The target is the bacterial sulfoxide reductase catalytic subunit YedY.

Target sequence: MERLPPGQILTQRFPILTYGEEPEVSREAWRFALSGLVARPLTLTYEELLALPQVELTRDFHCVTRWSRLDVAWKGVRVRDLLERARPKEEAVAALVRSYGGYTTNLLLEDLLREDVILAHTLFGQPLPRERGGPVRLLVPHLYAWKSAKWVREIELLDHLELGFWERLGYHWRGDPWKEERFQEGPIPAASLRFRSRKEGP

Starting nanobody binder: QVQLQESGGGLVQAGGSLRLSCTTSGFTSSLDIYSWFRQAPGEEREFVGRILSFNGTTRYADSVKGRFTISRDNAKNTFYLQMNSLKTEDTAVYYCAARNIFERGPYWGQGTQVTVSS

Predicted starting complex, target first:
Amino acid sequence: MERLPPGQILTQRFPILTYGEEPEVSREAWRFALSGLVARPLTLTYEELLALPQVELTRDFHCVTRWSRLDVAWKGVRVRDLLERARPKEEAVAALVRSYGGYTTNLLLEDLLREDVILAHTLFGQPLPRERGGPVRLLVPHLYAWKSAKWVREIELLDHLELGFWERLGYHWRGDPWKEERFQEGPIPAASLRFRSRKEGP
Amino acid sequence: QVQLQESGGGLVQAGGSLRLSCTTSGFTSSLDIYSWFRQAPGEEREFVGRILSFNGTTRYADSVKGRFTISRDNAKNTFYLQMNSLKTEDTAVYYCAARNIFERGPYWGQGTQVTVSS
């Protein structure tokens, strides 16, 4: 009971929910950038990612559509370790996460700095499948699953919060399952809703 | 009308302590980020530190880390900068700032002078 957030049903399945077409990005083509309000922007290839210190985590996975899968096993690189290398500037408070295929989601910098937020490349001891976000996805296990961006290519640090794809459609800006933060309920300044065609990827 | 008012500035000897206060009023949206900045003559305004209302998380500039502490008193709509082990290079006009996390820039106070003498 204390392990399931409010309104969640336990499942032994691991459903795949994807909006639009799933991008194909090979390990050889995969690139990641940590950019924006950092003193030392960095980029990684897949090989460089694998050369960094690795962590294995077992964490629960909570979908906003009311299911939870417990004890999901991951391997990857802590985002906080990448942030330590990039040296966030003092004004940074949030991030916009971008995926291959154009998906975006926003996160607080404090959420990215948790020890269990990783760039994950392995699921249950096997390479991360394409449909689950391979070759690399972001894992943010303490927030609803849409924050764990599949096919991640960039984390851009910002001095304010810009809404990502689902958040612009009315999903909660943070998505904490323990507070049942599924949908927006309060006012959002109009500036945070600006059209993002200038920053869009593919 | 949105207002931030600093107080507590003054003259202090090196090695001493000073506590600045910033009272906030007139806000119609939540304030999420409470910050202190400072500006010495002829220099750009520099970040000193901030506290987030969500969970009290703080960050400080390297030059003040371990010597300065930010805290909030939500009941009084006031946040503070406690400055210990002051150095002459801490001499500056100190500005408080506050904003909603969705806004690009903060609302600013008018500043209070801190002078650290040797």

All structures and outcomes here are computed rather than measured, and real binding may differ.

## Step 1: p.Arg99Thr

Binder Arg99 (numbered sequentially along the chain), in the CDR3 loop, hydrogen-bonds to the backbone of target Asp159. Is the p.Arg99Thr variant predicted to be a stronger binder?

No, it is predicted to be far weaker, and the starting design remains the running best. The variant cannot be placed reliably on the target, but threonine is plausibly too short to reach that backbone.

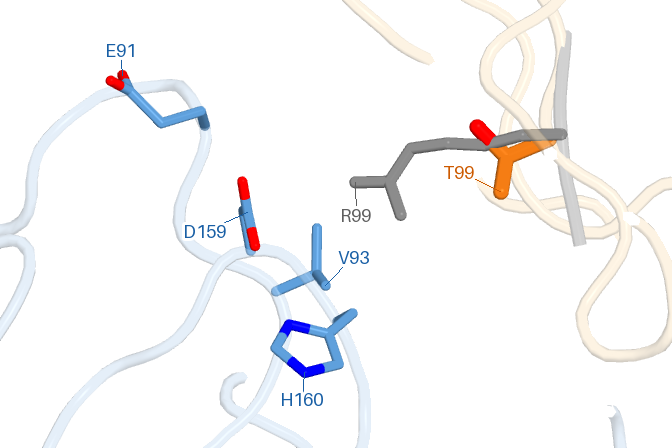
The p.Arg99Thr variant laid onto the earlier pose, with the old side chain gray, the new one orange, and target Glu91, Val93, Asp159 and His160 blue. These views use one predicted model apiece and draw its polar contacts as dashes; the description keeps to bonds found in a majority of the models.

## Step 2: p.Asn55Ser

Binder Asn55, in CDR2, hydrogen-bonds to target Glu110. Is p.Asn55Ser predicted to strengthen or weaken binding?

It is predicted to strengthen it, and this variant becomes the running best. Serine also bonds to Glu110, so the contacts alone do not explain the gain.

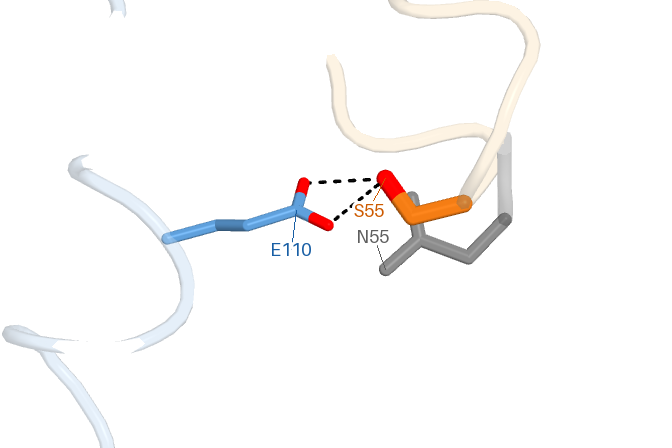
Binder p.Asn55Ser with target Glu110.

## Step 3: p.Tyr107Arg

Binder Tyr107, in CDR3, makes no lasting contact with the target. Would you expect p.Tyr107Arg to destabilise the complex?

No, predicted stability stays about the same, and the running best is unchanged. Arginine finds no steady partner either, which probably explains the lack of effect.

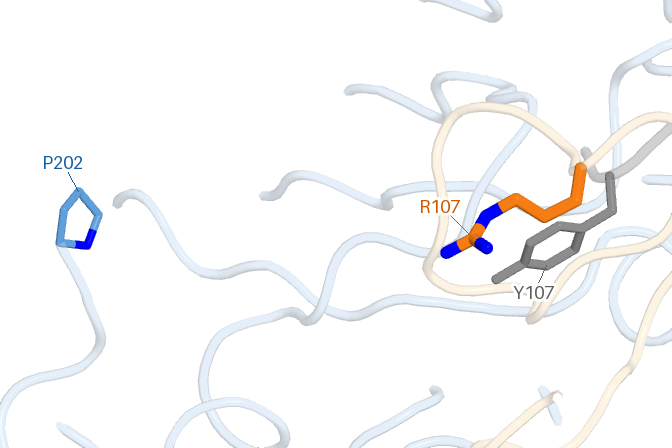
Binder p.Tyr107Arg with target Pro202.

## Step 4: p.Arg104His

In the running best, CDR3 residue Arg104 forms a salt bridge with target Asp159 and rests against target His160. Should you prioritise p.Arg104His when choosing binders to make?

There is no particular reason to: predicted binding is about the same, so Arg104 stays. Histidine keeps the His160 contact without the salt bridge, suggesting that the charge pair adds little.

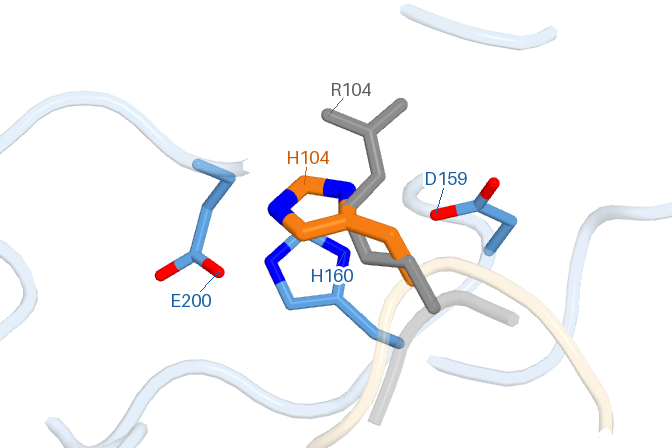
Binder p.Arg104His with target Asp159, His160 and Glu200.

## Step 5: p.Ser55Trp

Binder Ser55 hydrogen-bonds to target Glu110. Suppose p.Ser55Trp were introduced: what would happen to binding?

It is expected to weaken, so serine stays. Tryptophan lies against target Leu108 and Glu110 without the hydrogen bond. The binder shifts, and its Arg45 meets target Pro202. Since serine outperforms both asparagine and tryptophan, this site seems to suit a small polar side chain.

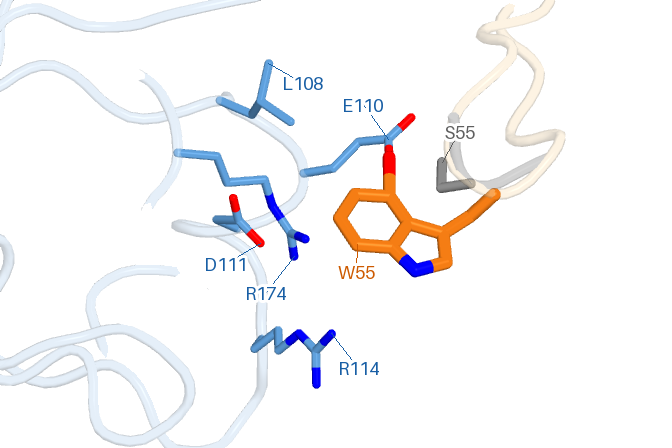
Binder p.Ser55Trp with target Leu108, Glu110, Asp111, Arg114 and Arg174.

## Step 6: p.Phe102Val

Binder Phe102, in CDR3, nestles against target Leu161, Leu163 and Trp173. Your supervisor asks you to check: is the p.Phe102Val version predicted to bind better than the running best?

No, it is predicted to be a poorer binder and is set aside. Valine touches target Leu161 and Pro189 but misses Leu163 and Trp173, probably because it is too small to span this hydrophobic patch.

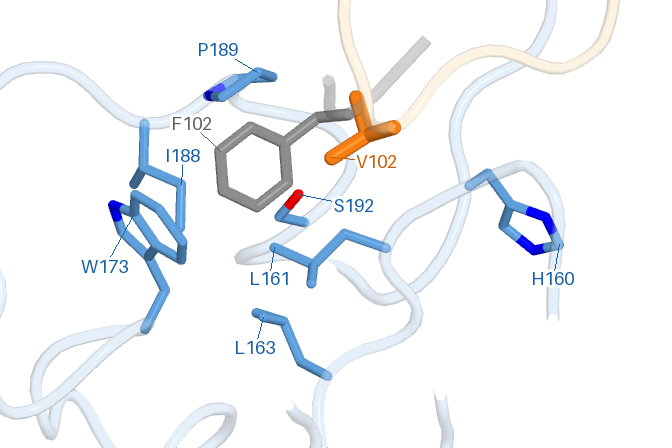
Binder p.Phe102Val with target residues including Leu161, Leu163, Trp173 and Pro189.

## Step 7: p.Arg50Trp

Binder Arg50, in CDR2, hydrogen-bonds to the target backbone at Glu90 and Ala92 and touches target Val93. Is the p.Arg50Trp variant expected to be a stronger binder?

No, it is expected to bind about as well, and Arg50 stays. Tryptophan, also a hydrogen-bond donor, keeps the Glu90 bond and the Val93 contact. Its broad ring may compensate for the missing Ala92 bond.

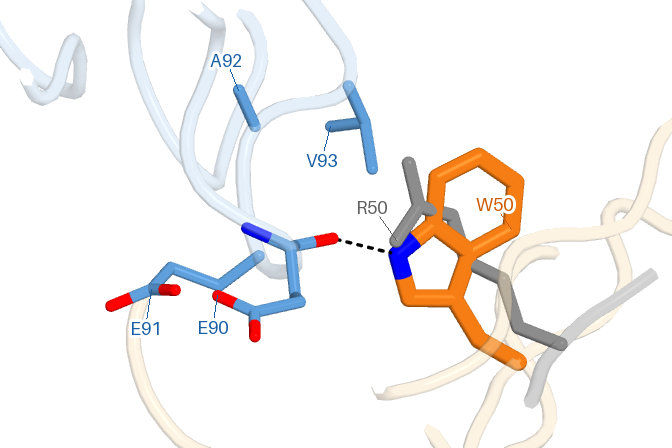
Binder p.Arg50Trp with target Glu90, Glu91, Ala92 and Val93.

## Step 8: p.Arg59Glu

Binder Arg59, in CDR2, hydrogen-bonds to the target backbone at Pro88 and Lys89 and lies against target Pro88 and Glu90. Is p.Arg59Glu predicted to strengthen or weaken binding?

It is predicted to weaken it greatly, so arginine stays. No dependable arrangement of the complex emerges. Glutamate's charged side chain cannot donate hydrogen bonds to backbone carbonyls, and it may also repel Glu90.

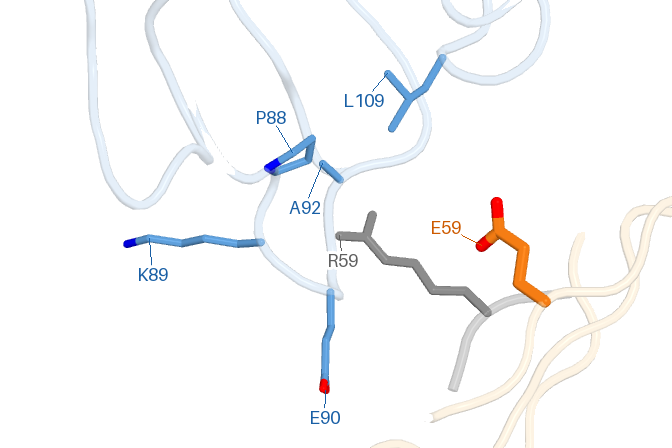
Binder p.Arg59Glu with target Pro88, Lys89, Glu90, Ala92 and Leu109.

## Step 9: p.Tyr107Phe

Binder Tyr107 still has no steady partner on the target. Would you expect p.Tyr107Phe to destabilise the complex?

No, modelled stability is about the same, and tyrosine stays. Phenylalanine makes no lasting contact either. As with arginine, this suggests that the position lies outside the working interface.

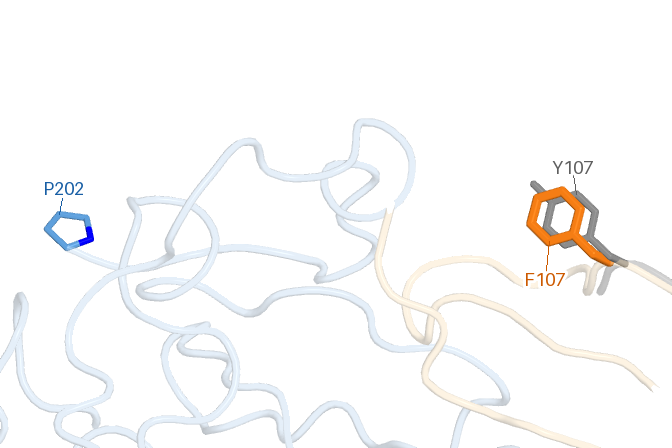
Binder p.Tyr107Phe with target Pro202.

## Step 10: p.Leu52Thr

Binder Leu52, in CDR2, only grazes target Glu110. Should you prioritise p.Leu52Thr?

Yes, predicted binding rises, and Thr52 joins Ser55 in the running best. Threonine hydrogen-bonds to Glu110. Binder Ser55 gains a backbone hydrogen bond with that glutamate, binder Thr57 loses its own bond to it, and binder Ile101 now touches target Leu108. A hydroxyl probably suits the neighbouring carboxylate better than leucine's hydrocarbon does.

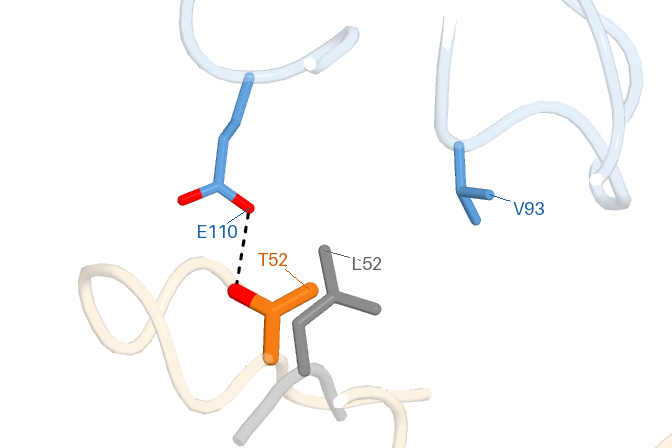
Binder p.Leu52Thr with target Val93 and Glu110.

## Step 11: p.Phe54Tyr

Binder Phe54, in CDR2, sits against target Leu108, Glu110 and Trp173. Suppose p.Phe54Tyr were introduced: how would binding respond?

It is predicted to weaken, so phenylalanine stays. Tyrosine keeps Leu108 and Glu110 but loses Trp173. Target Glu110 also loses its bond with binder Thr52 and its backbone bond with binder Ser55, while binder Thr57 trades packing against it for a hydrogen bond. The added hydroxyl may unseat the ring and disturb the loop.

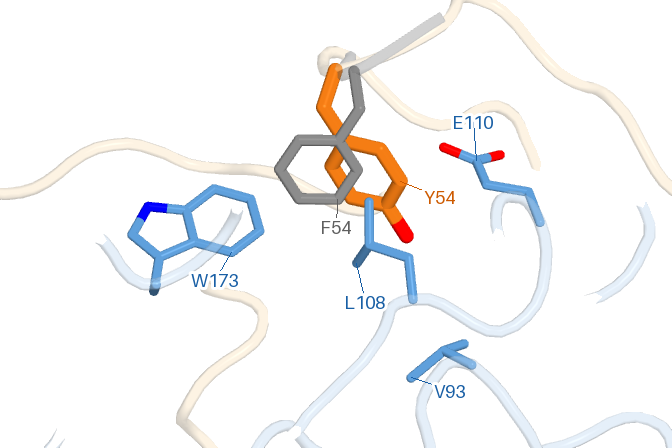
Binder p.Phe54Tyr with target Val93, Leu108, Glu110 and Trp173.

## Step 12: p.Phe102Leu

Binder Phe102 now touches target Leu161, Leu163, Trp173, Pro189 and Ser192. If your supervisor asks whether the p.Phe102Leu version should bind better than the running best, what do you say?

No, it is predicted to be a far poorer binder and is dropped. Leucine keeps only Leu161 and Pro189, and target Glu110 loses its backbone bond with binder Ser55 and its contact with binder Thr57. Like valine, leucine misses Leu163 and Trp173, suggesting that hydrophobicity without the ring's reach is not enough.

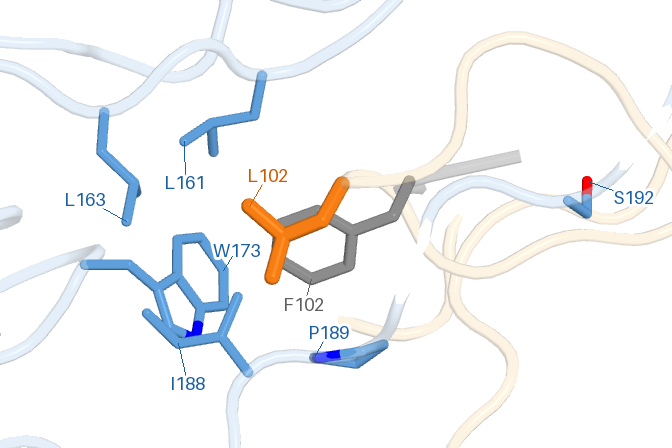
Binder p.Phe102Leu with target Leu161, Leu163, Trp173, Ile188, Pro189 and Ser192.

## Step 13: p.Phe54Asp

Binder Phe54 still rests on target Leu108, Glu110 and Trp173. Is the p.Phe54Asp variant predicted to be a stronger binder?

No, it is predicted to be far weaker, and the running best stands. Aspartate gives up the ring's packing and puts a negative charge near Glu110. The binder shifts, losing its Thr52 bond and Ser55 backbone bond with Glu110, and its Arg59 bond to target Lys89. Repulsion on top of lost packing probably makes this costlier than tyrosine.

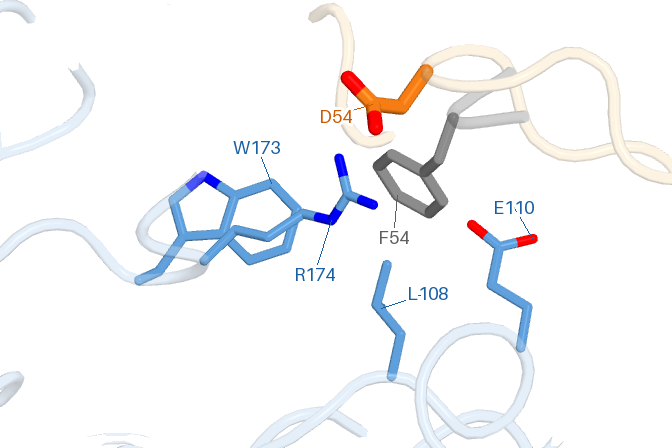
Binder p.Phe54Asp with target Leu108, Glu110, Trp173 and Arg174.

## Step 14: p.Arg99Ser

Binder Arg99 still hydrogen-bonds to the backbone of target Asp159. Is p.Arg99Ser predicted to strengthen or weaken binding?

It is predicted to weaken it sharply, so arginine stays. Serine finds no lasting partner and the binder moves. Its Phe54 contact and Ser55 backbone bond with target Glu110 disappear, as does its Arg59 bond to target Lys89. Together with the threonine result, this suggests that arginine's long reach anchors the whole pose.

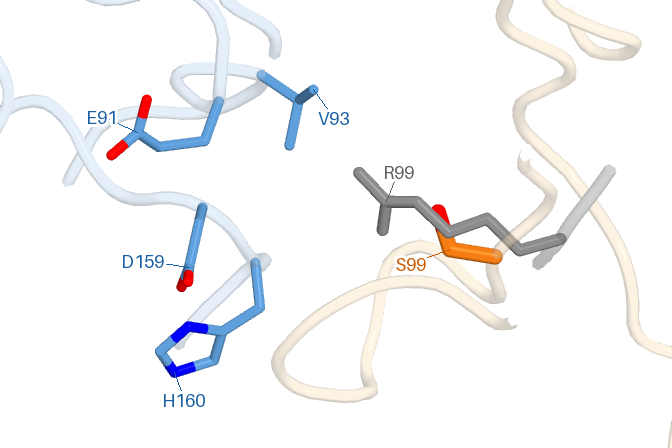
Binder p.Arg99Ser with target Glu91, Val93, Asp159 and His160.

## Step 15: p.Thr57Ala

Binder Thr57, in CDR2, leans on target Glu110 without a hydrogen bond. Would you expect p.Thr57Ala to destabilise the complex?

No, the complex is predicted to be more stable, and this variant becomes the running best. Alanine keeps the contact, and binder Thr52 now packs against Glu110 as well as bonding to it. Trimming position 57 may let Thr52 settle closer.

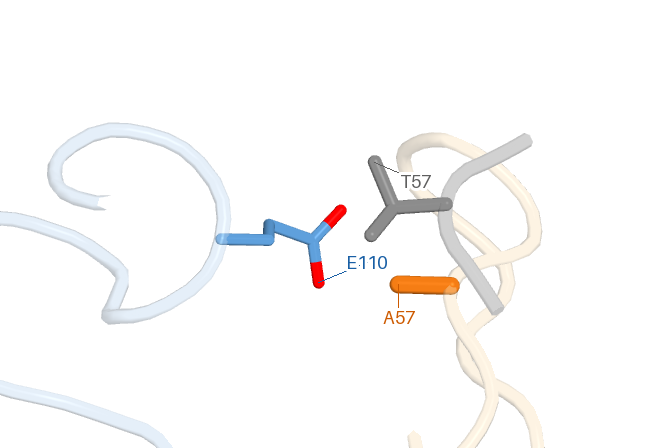
Binder p.Thr57Ala with target Glu110.

## What the predictions favour

The best design overall carries p.Leu52Thr, p.Asn55Ser and p.Thr57Ala. It is predicted to bind far better than the starting design, with a confidently modelled interface.

Its sequence: QVQLQESGGGLVQAGGSLRLSCTTSGFTSSLDIYSWFRQAPGEEREFVGRITSFSGATRYADSVKGRFTISRDNAKNTFYLQMNSLKTEDTAVYYCAARNIFERGPYWGQGTQVTVSS

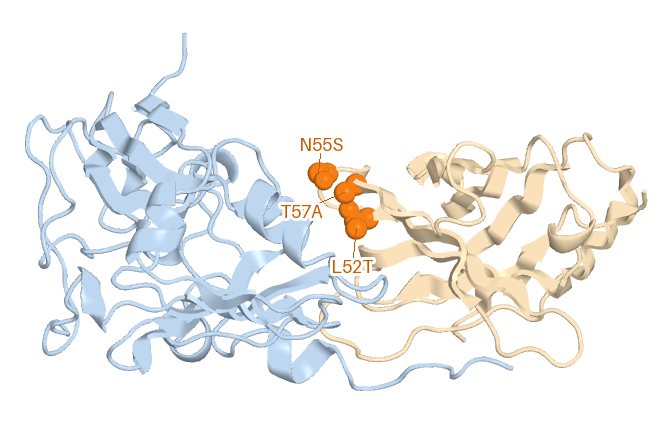
The whole final complex, with the target pale blue, the binder pale orange and the side chains that differ from the start as orange spheres.

Around target Glu110, the predictions favour small binder side chains: hydroxyl-bearing Thr52 and Ser55, with Ala57 alongside. They favour phenylalanine at binder positions 54 and 102, covering target Leu108, Leu161, Leu163 and Trp173, and arginine at 59 and 99, reaching the target backbone.

Binder Ile33, Phe47 and Ile101 add packing, and Ile101 pairs backbone to backbone with target Leu161, but no step tests them. Binder position 50 tolerates tryptophan, 104 histidine, and 107 arginine or phenylalanine, all without predicted gain.

The predictions argue against bulk at binder position 55, tyrosine at 54 and smaller aliphatic residues at 102. They also strongly disfavour short polar side chains at 99 and negative charge at 54 or 59, beside the target's glutamates.